# Shaping a minibinder against YjbR

The site considered here on YjbR, a protein from Cellulomonas, poses a mixed chemical problem. Charged arginines and aspartates share the surface with tryptophans, histidines and exposed backbone, so a partner must accommodate charges, rings and hydrogen bonds together. Ours is a minibinder of 79 residues with three helices.

Target sequence: MDVDDVRRLALALPDVTERSSWGEPAWFHRRLVARMWDTHRLTVHVEDDGERRALAAQEPDVYSTTDHHRGTDLVLVDLRAADADLVRAHLAESWWWAAPDALRRRHAHLGPDASAGGSG

Starting binder: SEEIKKELRELRRDARKAIRNARARNHSPRIKRILIDAGNEILRRVKAALEIPDEAEQERELDALERRFHEFFEGPPDD

Modelled complex:
Amino acid sequence: MDVDDVRRLALALPDVTERSSWGEPAWFHRRLVARMWDTHRLTVHVEDDGERRALAAQEPDVYSTTDHHRGTDLVLVDLRAADADLVRAHLAESWWWAAPDALRRRHAHLGPDASAGGSG
Amino acid sequence: SEEIKKELRELRRDARKAIRNARARNHSPRIKRILIDAGNEILRRVKAALEIPDEAEQERELDALERRFHEFFEGPPDD
């Protein structure tokens, strides 16, 4: 995957726009959804610090982390190892974890528990 | 609005966590000071922003604070 592929997938998500962050492409709704860390690693939110650590430990060829990210929910995804389906899934999940409640409610179908969240 | 205030309170939690992380990380004393000062600035401005009566002004301040948080805590460290 390359940056242009990530851009297309990120901009397909609701309310997402692109701006530069420290010289790299980054995508936001109000909060960070994803950012290029360098030429081939993509920063995304996961559910929590525990998931960040678990992914990097279980699949170190795909996921990595730095001391800068310790205690956060931000993980690095290597675009050379990740396919389009994996990156799309991470972008959608990152969008959800970063989204304020109002945005989540408008797009409940994107949530991890869409059937249970519908209660009506 | 209550939604903007909820986002401000979420940012407050994130800024507090970012300060704790900055203290725990193996940074130089200069970098620690910069990050802690940025986090404390965000906390002070969130407190003031919660009291802004005009919704549009409150939302503009939320947007500015989210950008500030990203600049210091979601990008690469400045060394």

All structures and outcomes here are computed with a structural model, so they are plausible but untested by experiment. Each mutant carries one substitution in the binder and is compared with the baseline, the best design up to that point.

## Helix 1 and the binder's loops

Glu10, in helix 1, forms a salt bridge with target Arg31 but lies near the like charge of target Asp101. What does Glu10 to Arg do?

Prediction: The mutant ranks higher and becomes the baseline. Arg10 rests against target Arg31 and hydrogen bonds to the target backbone at Trp97 and Ala98. These bonds may offset its closeness to the target's positive Arg31 and Arg104. Binder Asn21 also replaces Lys17 in bonding to the backbone of target Gly71.

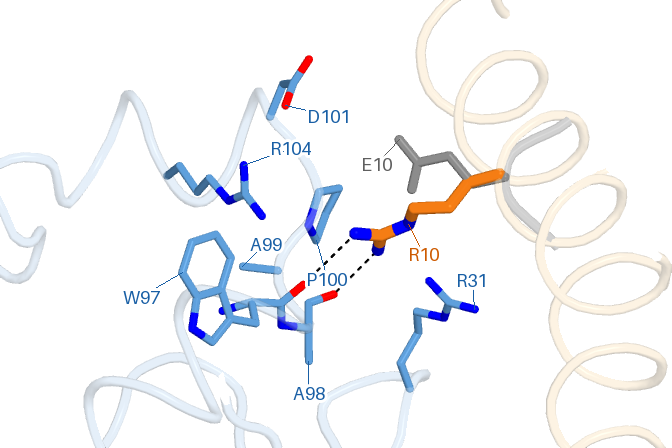
Glu10 to Arg, with the old side chain gray, the new one orange, and target residues, including Arg31, Trp97, Ala98 and Asp101, blue. Dashes in these pictures mark polar contacts in a single prediction; the discussion ignores those that don't recur across predictions.

Pro76, in the binder's tail, lies against target Trp22. How does Pro76 to Thr fare?

Prediction: The calculation strongly disfavors it, and proline stays. The mutant cannot be placed reliably on the target, so its contacts are unknown. Proline's ring probably both stiffens the tail and supplies a nonpolar face for the tryptophan.

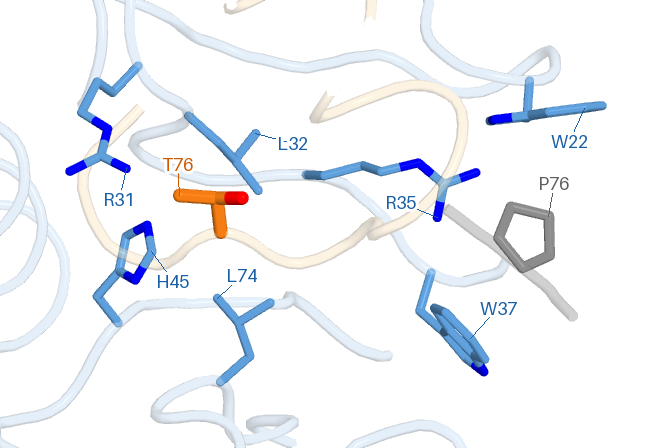
Pro76 to Thr, laid onto the earlier design's pose, with target Trp22, Arg35 and Trp37.

Arg25, in the loop after helix 1, touches target His68 and hydrogen bonds to its backbone. What follows from Arg25 to Ser?

Prediction: Serine is favored and carried forward. It gives up those contacts and only grazes target Arg70, so the contacts do not explain the gain.

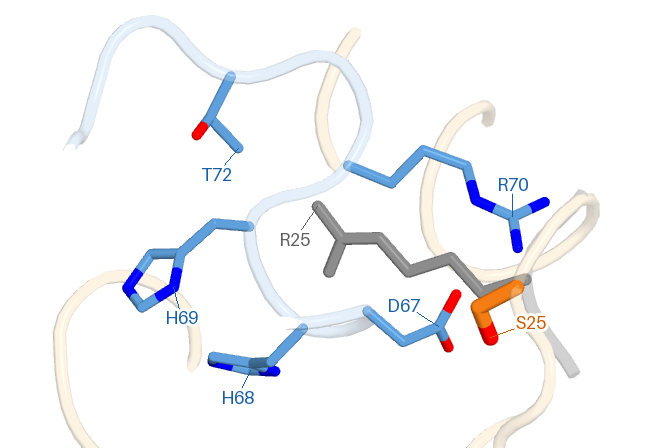
Arg25 to Ser, beside target Asp67, His68 and Arg70.

## The faces of helices 3 and 1

Glu66, in helix 3, lies along target Arg30 and Arg31, forming a salt bridge with the latter. Where does Glu66 to Asp rank?

Prediction: It ranks far lower, and the baseline stands. No dependable arrangement of the complex emerges. Since aspartate keeps the charge but is one carbon shorter, reach probably matters here.

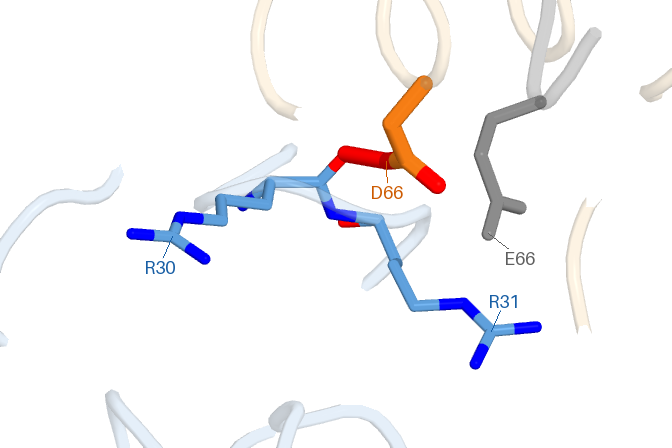
Glu66 to Asp, with target Arg30 and Arg31.

Arg67, also in helix 3, presses against target Arg19 despite their shared positive charge. What is the effect of Arg67 to Tyr?

Prediction: Tyrosine is disfavored, so arginine remains. The ring contacts target Arg19 and Phe28, and the like-charge pairing disappears. Neither change accounts for the decline, though a bulky, rigid ring may fit awkwardly here.

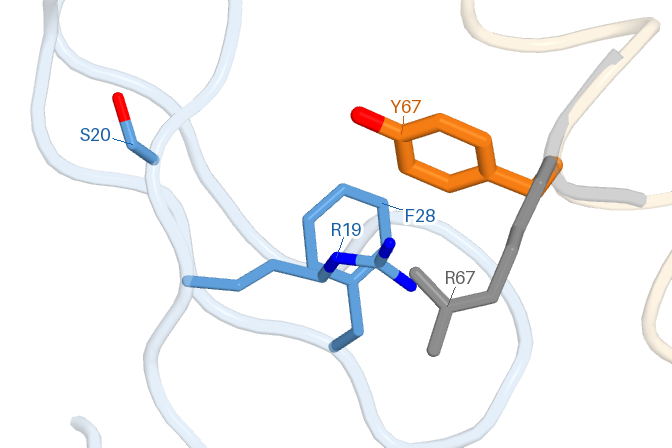
Arg67 to Tyr, near target Arg19, Ser20 and Phe28.

Lys17, in helix 1, only brushes target Gly71 in this baseline. How does Lys17 to His compare?

Prediction: This mutant ranks much lower and is set aside. His17 makes no lasting target contact, and binder Arg10 loses its hydrogen bond to the backbone of target Ala98. A shorter, stiffer side chain may alter how the helix sits, but the size of the drop is hard to explain.

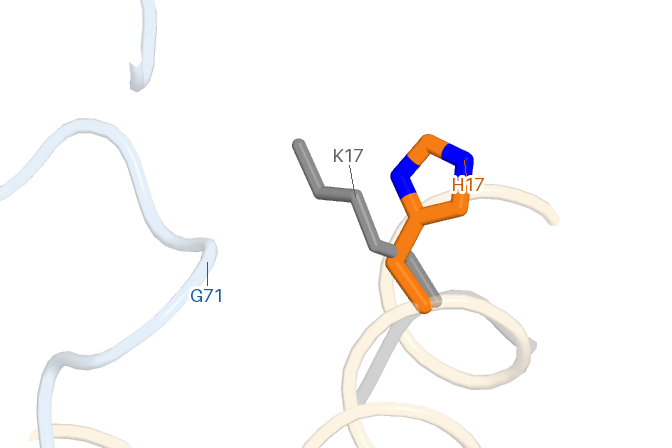
Lys17 to His, with target Gly71.

Binder Glu66 offers both packing against target Arg30 and Arg31 and a charge partner for Arg31. What happens with Glu66 to Trp?

Prediction: It is heavily disfavored, and glutamate is kept. Tryptophan touches both arginines but cannot form the salt bridge. Binder Arg10 also loses its bond to target Ala98, and binder Glu74 its contact with target Leu74. Together with the aspartate mutant, this suggests that the position needs both charge and length.

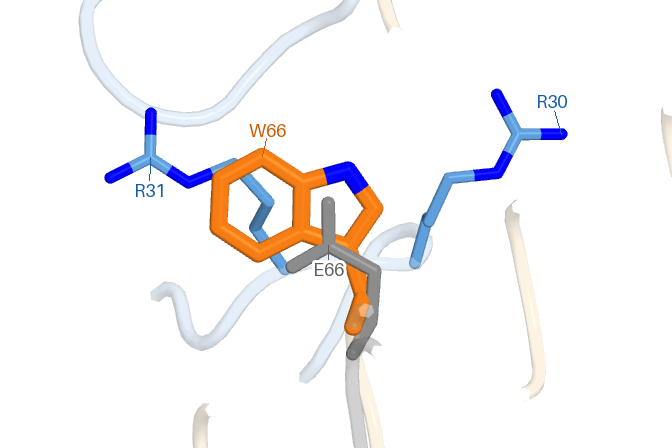
Glu66 to Trp, beside target Arg30 and Arg31.

## The tail and the adjoining helix

Asp78, in the binder's tail, makes only glancing contact with target Trp22. What comes of Asp78 to Pro?

Prediction: The design ranks far higher, and Pro78 joins the baseline. The proline has no persistent target contact, but binder Glu71 now settles against target Trp22. The benefit is probably indirect, perhaps from restricting the tail's motion.

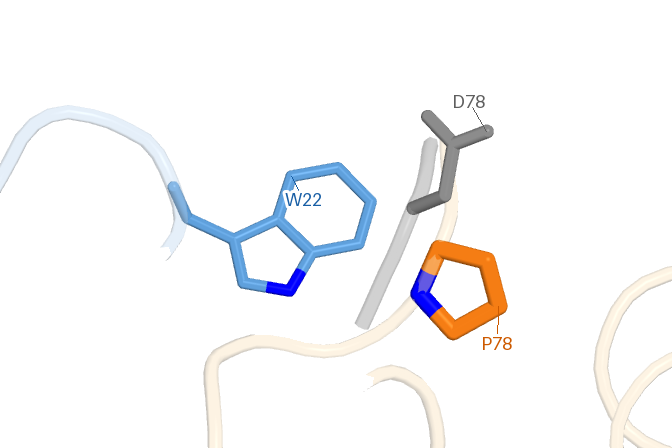
Asp78 to Pro, with target Trp22.

Phe73, in helix 3, lightly touches target His68, His69 and Leu74. How does the calculation treat Phe73 to Ser?

Prediction: It strongly disfavors serine, so phenylalanine stays. The backbones of binder Ser73 and Gly75 gain hydrogen bonds to target His68, which leaves the loss unexplained by interface contacts. The large ring may instead support the binder's own fold.

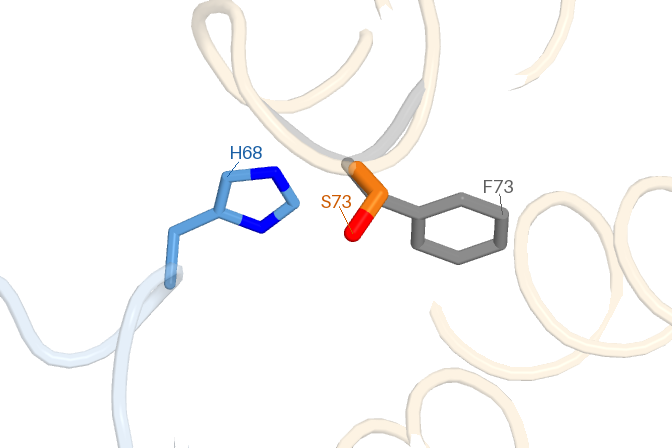
Phe73 to Ser, near target His68.

## Around the target's arginines

Glu3, early in helix 1, touches target Ala102 and forms a salt bridge with target Arg105. What does Glu3 to Asp do?

Prediction: The ranking hardly moves, and the baseline keeps glutamate. Asp3 loses the alanine contact but preserves the salt bridge, so either acid seems able to reach this partner.

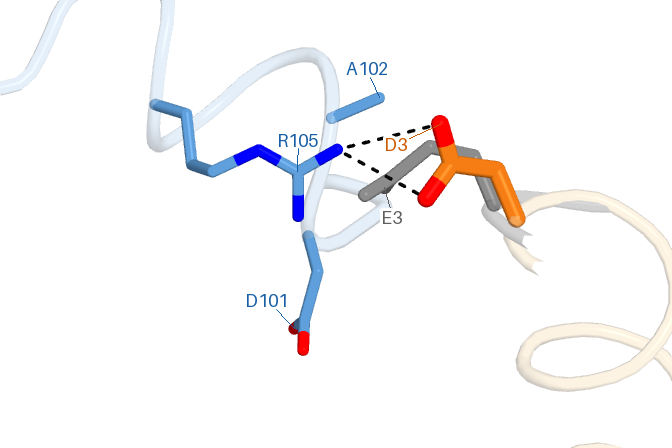
Glu3 to Asp, with target Asp101, Ala102 and Arg105.

Binder Arg67 still lies against the positive side chain of target Arg19. Where does Arg67 to Gln rank?

Prediction: It comes out about level and is not adopted. Glutamine only skims Arg19, and binder Glu71 loses its packing against target Trp22. Neither glutamine nor tyrosine gains by removing the charge, suggesting that this repulsion costs little.

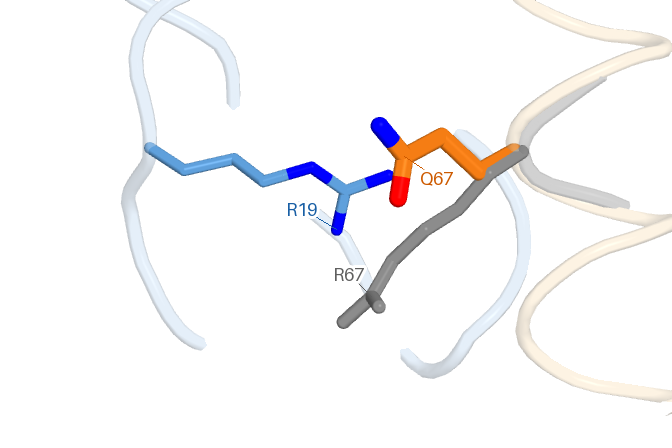
Arg67 to Gln, beside target Arg19.

Leu62, in helix 3, rests on target Arg30. What is the effect of Leu62 to Val?

Prediction: The calculation has no clear preference, and leucine remains. The shorter valine scarcely reaches Arg30. Binder Glu66 stops packing against that arginine while binder Glu7 gains a salt bridge to it, so the changes may cancel.

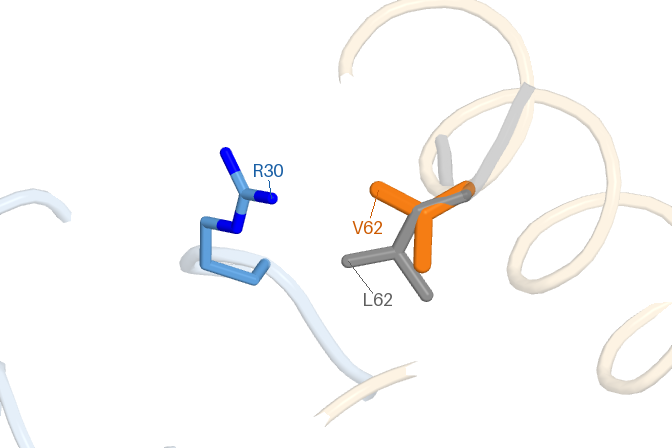
Leu62 to Val, with target Arg30.

Binder Arg10 bonds to the target backbone at Trp97 and Ala98, touches target Arg31 and lies near target Arg104. How does the reverse substitution, Arg10 to Glu, fare in this baseline?

Prediction: The two rank about equally, and arginine is retained. Glu10 again pairs with target Arg31 and sits near target Asp101. Binder Asp14 loses its salt bridge to Arg31, while binder Glu7 gains one to target Arg30. Arginine's earlier advantage apparently depends on the rest of the sequence.

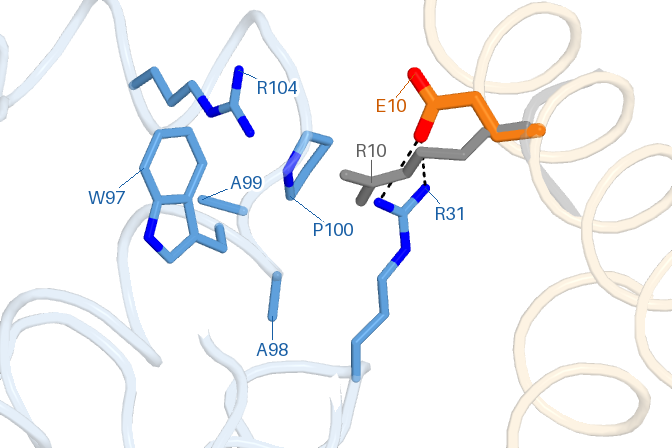
Arg10 to Glu, among target Arg31, Trp97, Ala98 and Arg104.

## Along the target's loops

Binder Lys17 now hydrogen bonds to the backbone of target Gly71. What follows from Lys17 to Met?

Prediction: The rank is essentially unchanged, so lysine stays. Methionine lacks the hydrogen bond and just brushes Gly71. Given histidine's result in an earlier baseline, a long, flexible shape may matter more than charge.

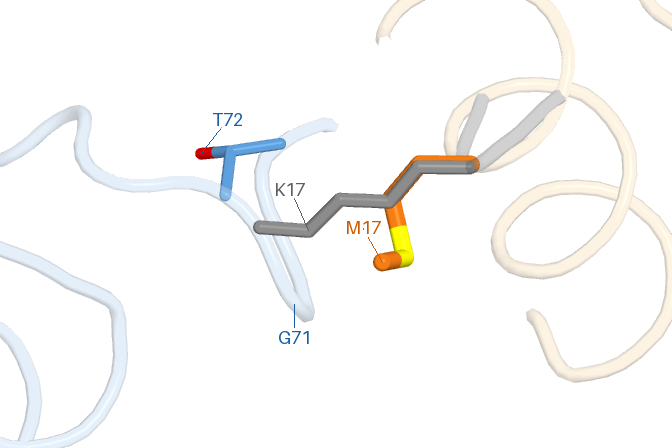
Lys17 to Met, near target Gly71 and Thr72.

Glu71, in helix 3, lies against target Trp22 and hydrogen bonds to it through the binder's backbone. How does Glu71 to Asp compare?

Prediction: It is neither favored nor disfavored, and the baseline holds. Asp71 keeps the packing without the bond. Binder Pro76 loses contact with target Trp37, while the backbone of binder Gly75 gains a bond to target His68, possibly in compensation.

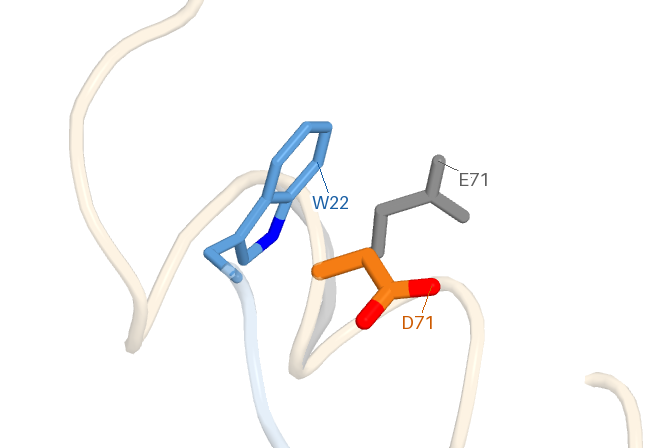
Glu71 to Asp, beside target Trp22.

Binder Pro76 contacts both Trp22 and Trp37 of the target in this baseline. What happens with Pro76 to Met?

Prediction: Methionine ranks lower and is not kept. It holds only Trp22, and the tail's contacts shift: binder Pro77 trades target His68 for Trp22, and binder Pro78 meets Trp37. Binder Asn21 also stops packing against target Gly71. As with threonine, the likely cost is losing the shape that proline imposes.

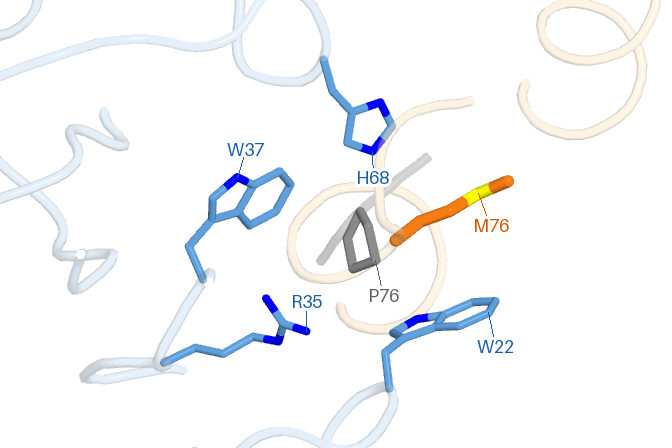
Pro76 to Met, with target Trp22, Arg35, Trp37 and His68.

## The interface as a whole

The best design combines Glu10 to Arg, Arg25 to Ser and Asp78 to Pro. It ranks far higher than the start, and its interface is predicted with confidence.

Final binder: SEEIKKELRRLRRDARKAIRNARASNHSPRIKRILIDAGNEILRRVKAALEIPDEAEQERELDALERRFHEFFEGPPPD

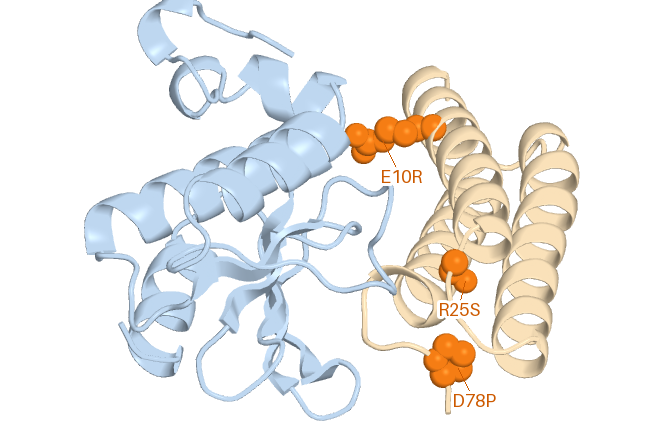
The final complex, with the target pale blue, the binder pale orange and the side chains that differ from the start as orange spheres.

The predictions favor a binder that meets the target's Arg30 and Arg31 with acids. Binder Glu66 is the clearest case, seeming to need both its charge and its reach. Binder Asp14, Glu59 and Asp63 add salt bridges there, and binder His70 contacts target Ser21, Phe28 and Leu32, though none of these four is varied here.

Near the target's Trp22 and Trp37, the calculation prefers prolines at binder positions 76 and 78, with phenylalanine at 73. Elsewhere on the binder it favors serine over arginine at 25 and a long, flexible side chain at 17. It accepts either acid at 3 and 71, leucine or valine at 62, arginine or glutamine at 67 and, in the final sequence, arginine or glutamate at 10.

The predictions argue against shortening the acid at binder position 66 or replacing it with tryptophan, and against histidine at 17, tyrosine at 67, serine at 73 and giving up Pro76.